The target is an N-acetyltransferase.

Target sequence: MRFEPFVLDGEHQRVPVSIEPMTQEDAESTDSPPTWQTSWTSEYLADDRFEKYAAKAGNELIALGAYEILEHSLVVHIAYMEAQPGSNPTMDGGRPKYAGIGRLMIAYGIKLSIDNGFAGDVVLEAKTGELARHYERDFGAVRLPMFASSAPRYLIADEAAKRIFFTYLA

Starting binder: MSEKMSKEEFIKIIEKLFAKLEEDIDLDDDDLKEIEKDFAEKIENAGSNEEAISVFRIFIKVFRYFASQ

Co-folded model of the target and the binder:
């Protein structure tokens, strides 16, 4: 079995996606129109604790993700992920160009977890109540107890992680 | 050779381990109570032993995560 990333176009057809380490050019493009919500050239995201990846449909940059390999916790932390403006529902009031970007970037975090021997376990924050409900309902996420003042963090593991990852196995 | 645990035994283990989290980690008490309640309800409502074991495995991963902090 092989991990074969894809997204869906407006005709609901699978569009192949490559996921590779983010380049400086990828990061800089987020600061030019149409500008992304996050500046991927920021000093915060430049921290080398993050492994950053770019998802591309052909030559089109469609998503970026920043991941932490938390060896002592045996999880991958999905620290940031963002879809291109034309596909980001929070930025585009019309129809997104591609669907399924969020699921894909979570699946890549699960792949990193598997590759590191963490069994596909991933954690991520929900910064809004809408995201929290989305993670719980649509990705089977389980709330983690938190230290005070942190955004709620969620675990995706076991059968939930399998279902997400299985979407992209050929 | 397997010894099957009852739902009540699973719930007792969950309660004991959450009590240890309250002692050893400075966590929000409301969050701990809500999460404990959710796991206990899922165990209580499990329709099979396999389902109860699956819920318990997730609980153990939650506990491990906080023990590693």
């Amino acid at each position: 079995m092989r991990f074969e990333p894809f997204v869906l176009d407006g005709e609901h057809q699978r569009v192949p996606v490559s996921i590779e380490p983010m380049t400086q050019e990828d990061a800089e493009s987020t600061d030019s129109p149409p500008t992304w919500q996050t500046s991927w050239t920021s000093e915060y995201l430049a921290d080398d604790r993050f492994e950053k990846y770019a998802a591309k449909a052909g030559n089109e940059l469609i998503a970026l993700g920043a991941y932490e390999i938390l060896e002592h916790s045996l999880v991958v932390h999905i620290a940031y992920m963002e879809a291109q403006p034309g596909s980001n529902p929070t930025m585009d009031g019309g129809r997104p160009k591609y669907a399924g970007i969020g699921r894909l970037m979570i699946a890549y975090g699960i792949k990193l977890s598997i590759d590191n021997g963490f069994a596909g376990d991933v954690v991520l924050e929900a910064k809004t109540g809408e995201l929290a409900r989305h993670y719980e309902r649509d990705f089977g996420a389980v709330r983690l107890p938190m230290f005070a003042s942190s955004a709620p963090r969620y675990l995706i593991a076991d059968e939930a992680a399998k279902r997400i990852f299985f979407t992209y196995l050929a | 050779m397997s010894e099957k645990m009852s739902k009540e035994e699973f719930i007792k283990i969950i309660e004991k381990l959450f009590a240890k989290l309250e002692e050893d980690i400075d966590l929000d008490d409301d969050d701990l109570k809500e999460i404990e309640k959710d796991f206990a309800e899922k165990i209580e409502n499990a329709g099979s032993n396999e389902e109860a074991i699956s819920v318990f495995r997730i609980f153990i991963k939650v506990f491990r995560y906080f023990a590693s902090q």

All structures and outcomes here are computed predictions, and none has been checked by experiment.

The first variant, D28→L, gave a predicted gain in affinity. D28, in a binder loop, had only grazed the target's M146. The leucine made no lasting contact with the target, and the binder's Q69 lost its packing against target F147, so the contacts don't account for the gain. This variant became the current lead.

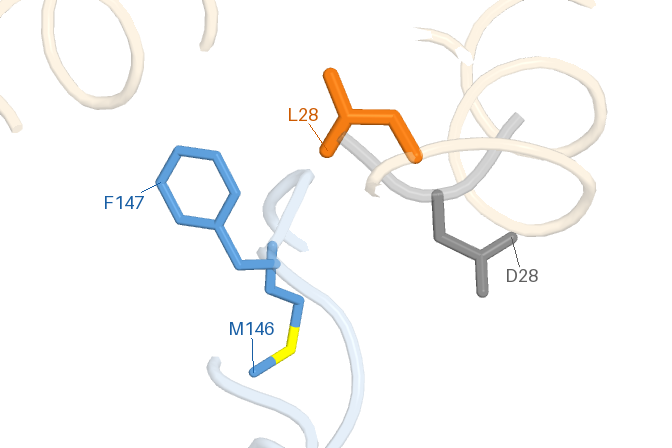
D28→L near target M146 and F147, with the old side chain in gray, the new one in orange and target residues in blue. Here and below, any dashes link polar atoms that lie close in one sampled model; the text goes by what most predictions agree on, which may be fewer bonds.

After S68→H, modelled binding was reduced. The serine, at the end of the binder's helix 3, had rested against target S73 and hydrogen bonded to it. Histidine lay against both H72 and S73 in that target loop but lost the hydrogen bond, which suggests that a small, well-placed hydroxyl was worth more here than a larger contact surface. S68 stayed.

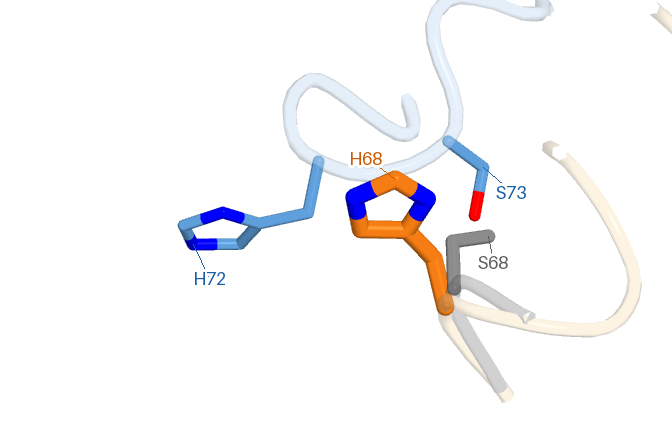
S68→H beside target H72 and S73.

With K61→R + V62→I + Y65→F + Q69→Y, the complex was predicted to form far less readily. In the current lead, K61 formed salt bridges with target D121 and D158, V62 sat against target L144 and P145, and Y65 and Q69 hydrogen bonded to target R153 and S73, respectively. The variant could not be placed reliably on the target. Even its conservative substitutions changed the shape of a charged group, added bulk or removed a hydroxyl, but none could be blamed individually. All four were dropped.

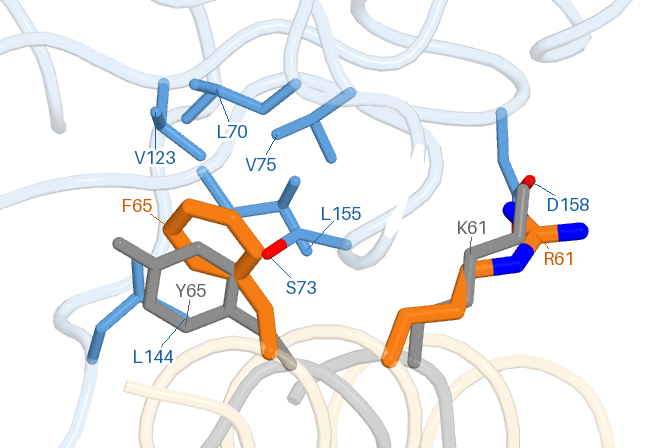
Y65→F and K61→R, overlaid on the earlier design's pose, with target residues including V75, L144 and D158.

Adding D31→Y + I58→N was expected to make binding much weaker. D31, in binder helix 2, had paired with target R143, while I58, in helix 3, had nestled against target V142, A157 and D158. No trustworthy bound arrangement emerged for the variant. Losing the charge pair, putting a polar amide on a largely nonpolar patch, or both could have been responsible. The current lead stood.

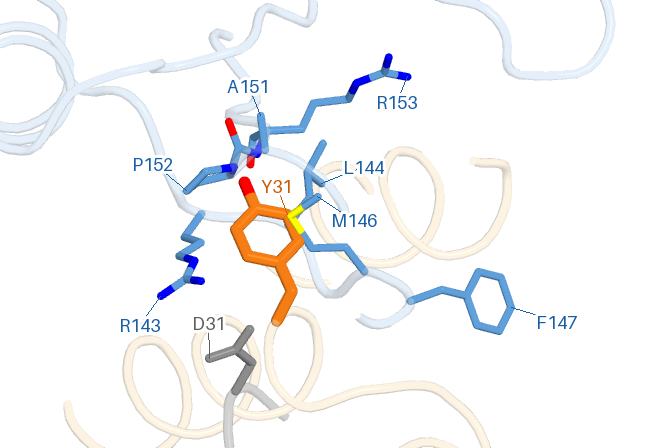
D31→Y, superimposed on the earlier design's pose, with target residues including R143, M146 and F147.

The computed binding outlook for L32→I + Y65→E was strongly negative. L32, in helix 2, had touched target P145. Y65, in helix 3, had spread across target S73, V75, V123, L144 and R153, besides its hydrogen bond to that arginine. The variant's position on the target was uncertain. Glutamate might look like a good partner for arginine, but replacing a ring with a charge among valines and a leucine was probably costly, although L32→I may have contributed. Neither was kept.

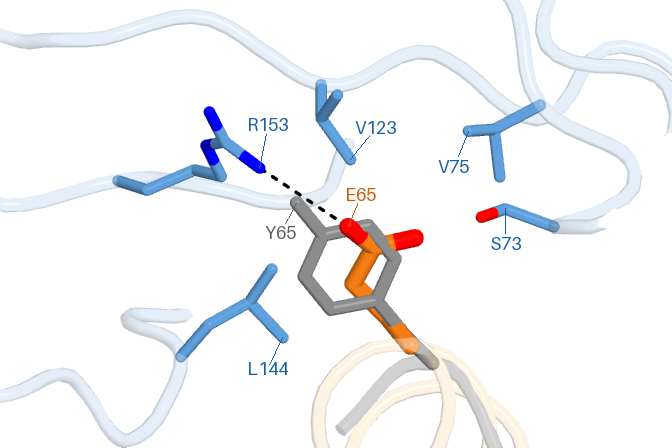
Y65→E among target S73, V75, V123, L144 and R153.

Predicted binding with D31→A + I35→M + F39→M + I58→L worsened. Along the binder's helix 2, D31 had supplied the salt bridge to target R143, I35 had leaned on target R143 and P145, and F39 had met target V142, as had I58 from helix 3. Three substitutions preserved hydrophobic character while changing shape, and the fourth removed a charge. Without a dependable model of the complex, their effects could not be traced, and the variant was set aside.

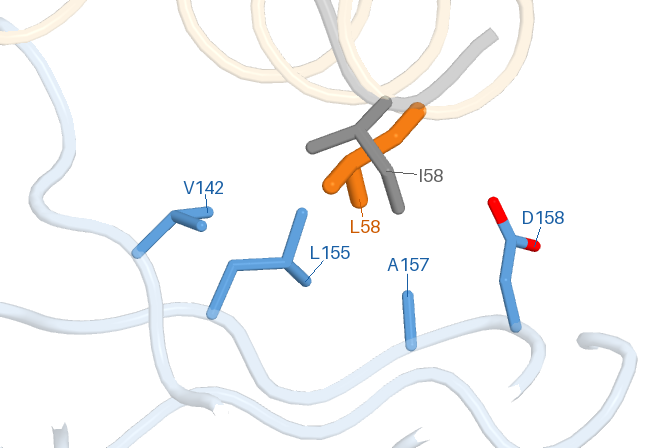
I58→L next to target V142, L155, A157 and D158.

Y65→W showed a loss in predicted affinity. Tryptophan still lay against target V75, L144 and R153, but it gave up the contacts with target S73 and V123 and the hydrogen bond to R153. A bigger aromatic ring apparently reproduced only part of what tyrosine did with its particular shape and terminal hydroxyl. Y65 was retained.

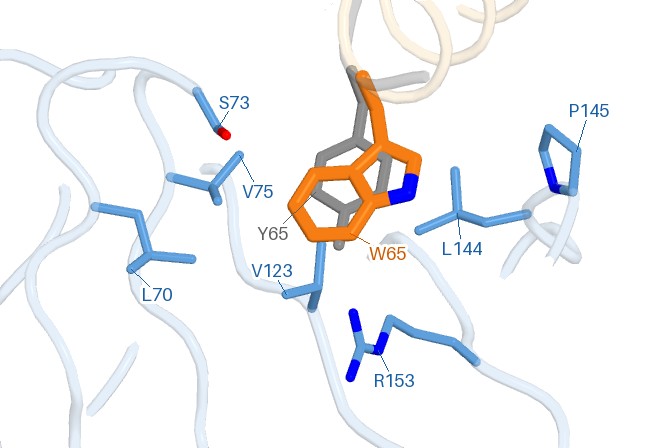
Y65→W with target residues including S73, V75, V123, L144 and R153.

After I35→S + F66→V, modelled binding improved. I35 had contacted target R143 and P145, whereas serine only brushed P145. In helix 3, F66 had reached target P145 and F147, and valine kept just the proline contact. Elsewhere, binder R57 gained a salt bridge to target D158, while binder D31 lost its bridge to target R143 and binder F39 came away from target V142. The smaller side chains may have let the helices settle differently, though neither substitution was tested alone. Both went into the current lead.

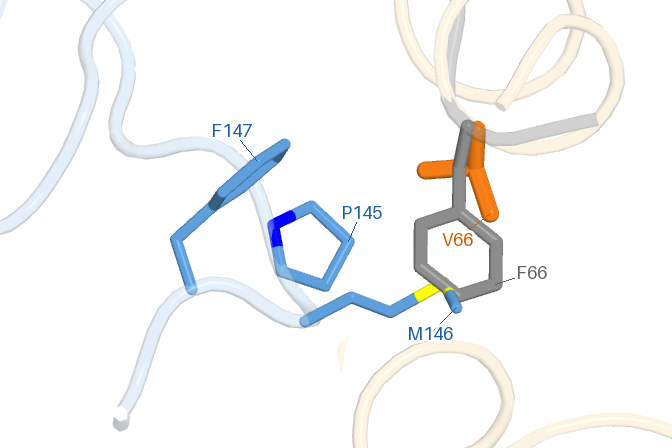
F66→V near target P145, M146 and F147.

With S35→H, the complex was predicted to form about as readily as before. Where serine had hardly reached target P145, histidine pressed against both P145 and R143 and hydrogen bonded to the backbone of that arginine. Binder D31 also recovered its salt bridge to target R143 and gained a hydrogen bond to the backbone of target M146. The added contacts brought no clear benefit, perhaps because taking polar groups out of water offset them. The current lead kept S35.

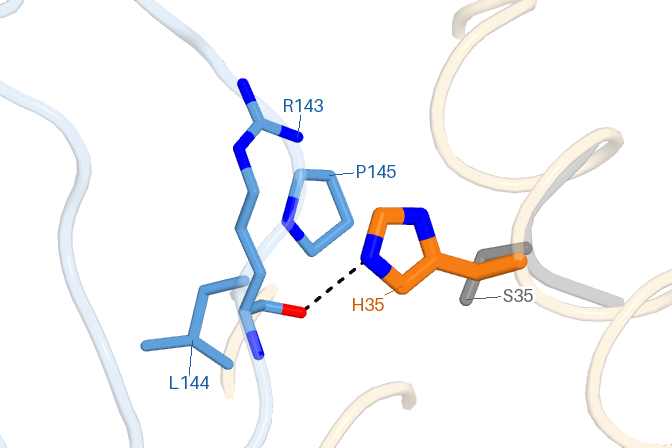
S35→H alongside target R143, L144 and P145.

Introducing Q69→G was expected to weaken binding. In the current lead, this last binder residue hydrogen bonded to target S73 and was again touching target F147. Glycine held no persistent contact. The missing side chain is the simplest explanation, and extra flexibility at the end of the helix may have added to it. Q69 stayed.

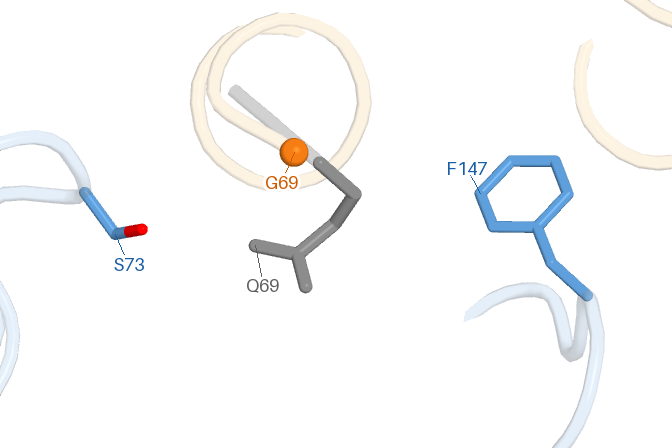
Q69→G with target S73 and F147.

For K61→L, the predicted effect on binding was strongly negative. The lysine, in helix 3, had lain against target D121 and D158 and formed salt bridges with both. With leucine there was no convincing placement of the binder. A nonpolar side chain has nothing to offer two carboxylates, so the loss of charge pairing was a likely cause. The substitution was discarded.

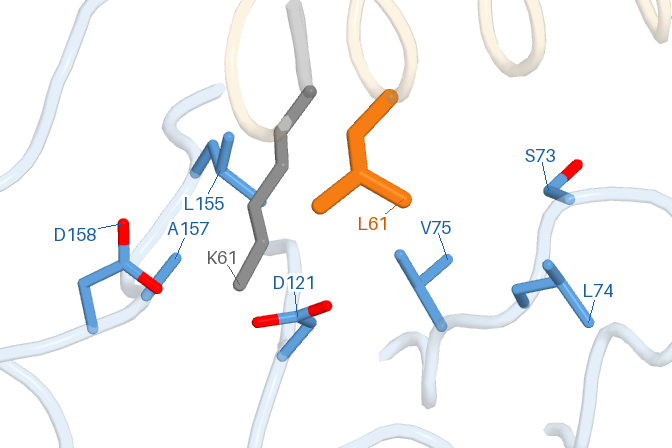
K61→L with target residues including L74, D121 and D158.

Computed binding with V62→L + S68→I worsened sharply. On helix 3, V62 had fitted against target L144 and P145, and S68 had touched target H72 and S73 while hydrogen bonding to the latter. The variant's contacts could not be read with confidence. Isoleucine has no hydroxyl for that bond, and the longer leucine might have crowded its neighbors, so either could have mattered. The current lead was unchanged.

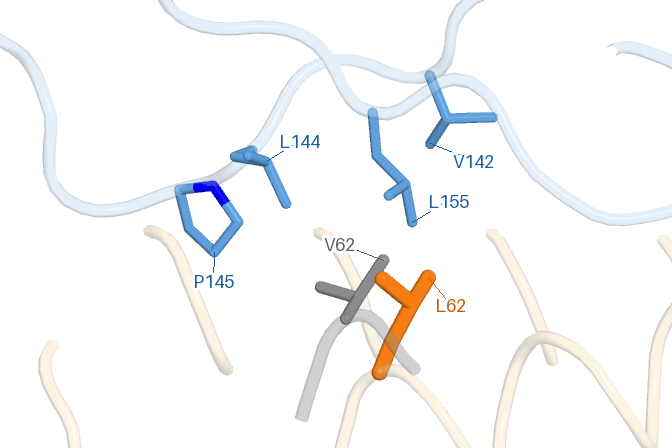
V62→L, laid over the earlier design's pose, with target V142, L144, P145 and L155.

I58→H + V62→L gave a large loss in predicted affinity. The original side chains, a turn apart on helix 3, had together covered target V142, L144, P145, A157 and D158, and the variant had no well-defined binding mode. Both variants with a polar residue at binder position 58 had now fared badly, as had both with leucine at 62. That hints at a need for closely fitting hydrophobic residues, without isolating either position. The pair was not carried forward.

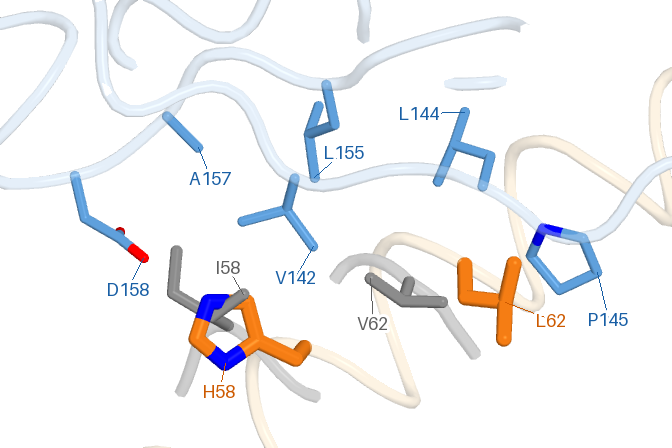
I58→H and V62→L facing target V142, L144, P145, L155, A157 and D158.

After D26→G + L27→A + D31→S + V55→I, predicted binding improved. Binder positions 26 and 27, in the loop, and 55, in helix 3, had no stable target contact before or after. D31 had by now only been resting on target P145, and serine kept that contact while adding a hydrogen bond to the backbone of target M146. Binder L32 also gained packing against target P145, while binder R57 lost its salt bridge to target D158. The new hydrogen bond is a plausible contributor, but the gain belongs to the four substitutions together, and all entered the current lead.

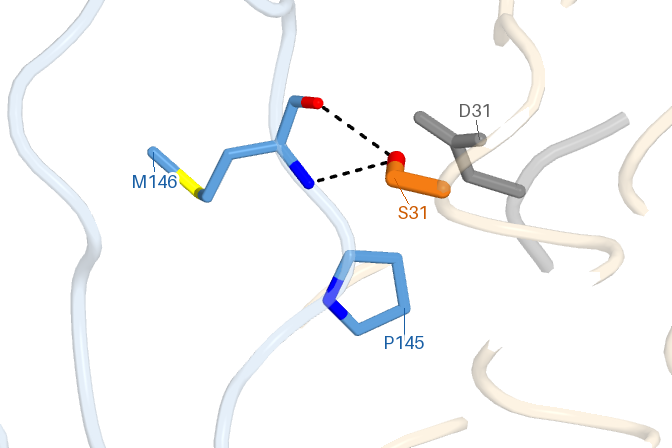
D31→S beside target P145 and M146.

With K61→W, the complex was expected to form far less readily. The lysine's salt bridges to target D121 and D158 were no longer possible, and the binder found no reliable position. Since a large aromatic residue fared badly here just as leucine had, this acidic spot appeared to need positive charge more than nonpolar surface. K61 remained.

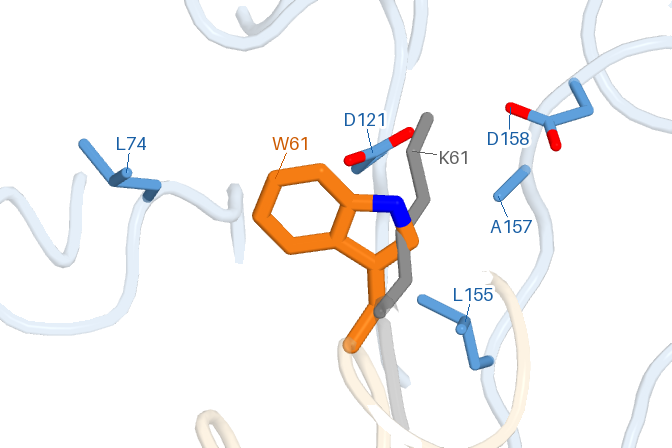
K61→W, overlaid on the earlier design's pose, with target L74, D121, L155, A157 and D158.

Adding Y65→N was predicted to make binding much weaker. Tyrosine had spanned target S73, V75, V123, L144 and R153, whereas the asparagine variant yielded no credible bound structure. Asparagine can hydrogen bond, but it was probably too short and too polar to cover that patch and reach the arginine. The current lead kept its tyrosine.

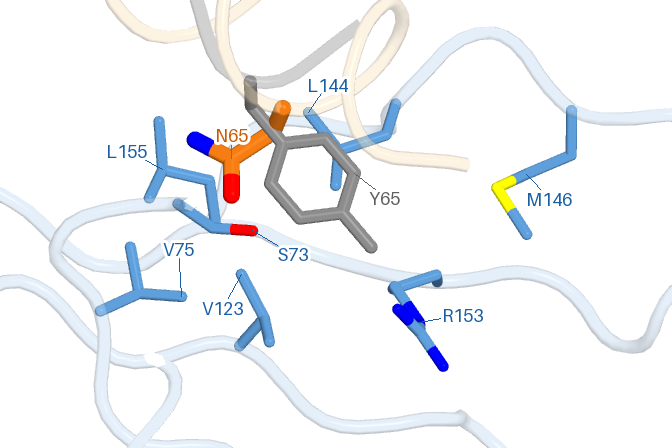
Y65→N with target residues including V75, V123, L144 and R153.

The computed binding outlook for I25→T was positive. Neither residue, at this position in the binder's helix 1, made sustained contact with the target, so the contacts leave the improvement unexplained. The substitution was kept.

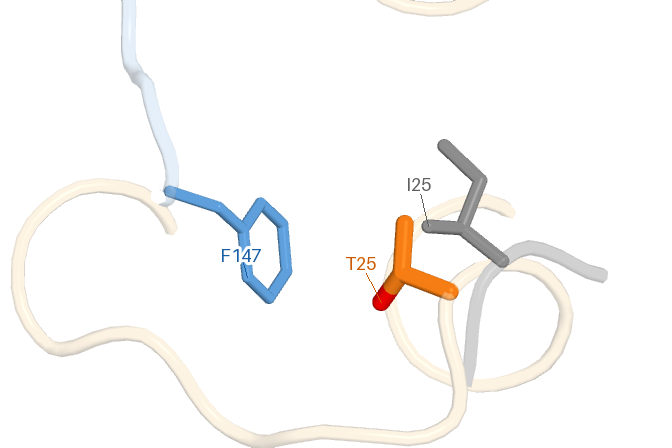
I25→T, shown with target F147.

That variant was the best overall, with far better predicted binding than the starting design and a confidently modelled interface. It carried I25→T + D26→G + L27→A + D28→L + D31→S + I35→S + V55→I + F66→V.

Final binder: MSEKMSKEEFIKIIEKLFAKLEEDTGALDDSLKESEKDFAEKIENAGSNEEAISIFRIFIKVFRYVASQ

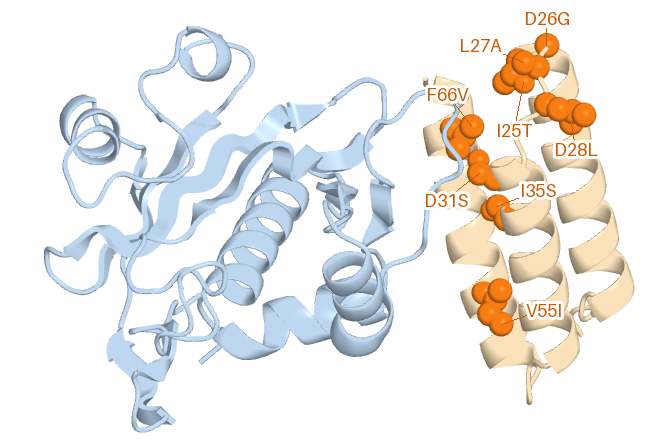
The whole final complex, with the target in pale blue, the binder in pale orange and side chains that differ from the start as orange spheres.

For this target, the predictions favor a binder anchored by helix 3. Its best-supported features are a lysine at 61, pairing with target D121 and D158, and a tyrosine at 65, covering the target's strand residues V75, V123 and L144 while hydrogen bonding to its R153. At the binder's end, S68 and Q69 supply polar side chains that hydrogen bond to target S73. Hydrophobic I58, against target V142 and A157, and compact V62, against target L144 and P145, also look worth preserving, although they were only changed in combinations.

Around target P145, the predictions favor modest side chains, with binder S31, S35 and V66 joining L32, and S31 bonding to the backbone of target M146. Those three substitutions arrived in groups, and histidine did about as well at 35, so small size is not a strict rule. Threonine at binder position 25 and leucine at 28 were each favored without any lasting target contact. The predictions argue against nonpolar replacements for K61, against trading Y65 for a short polar residue or a bulkier ring, and against removing the side chains that hydrogen bond to target S73.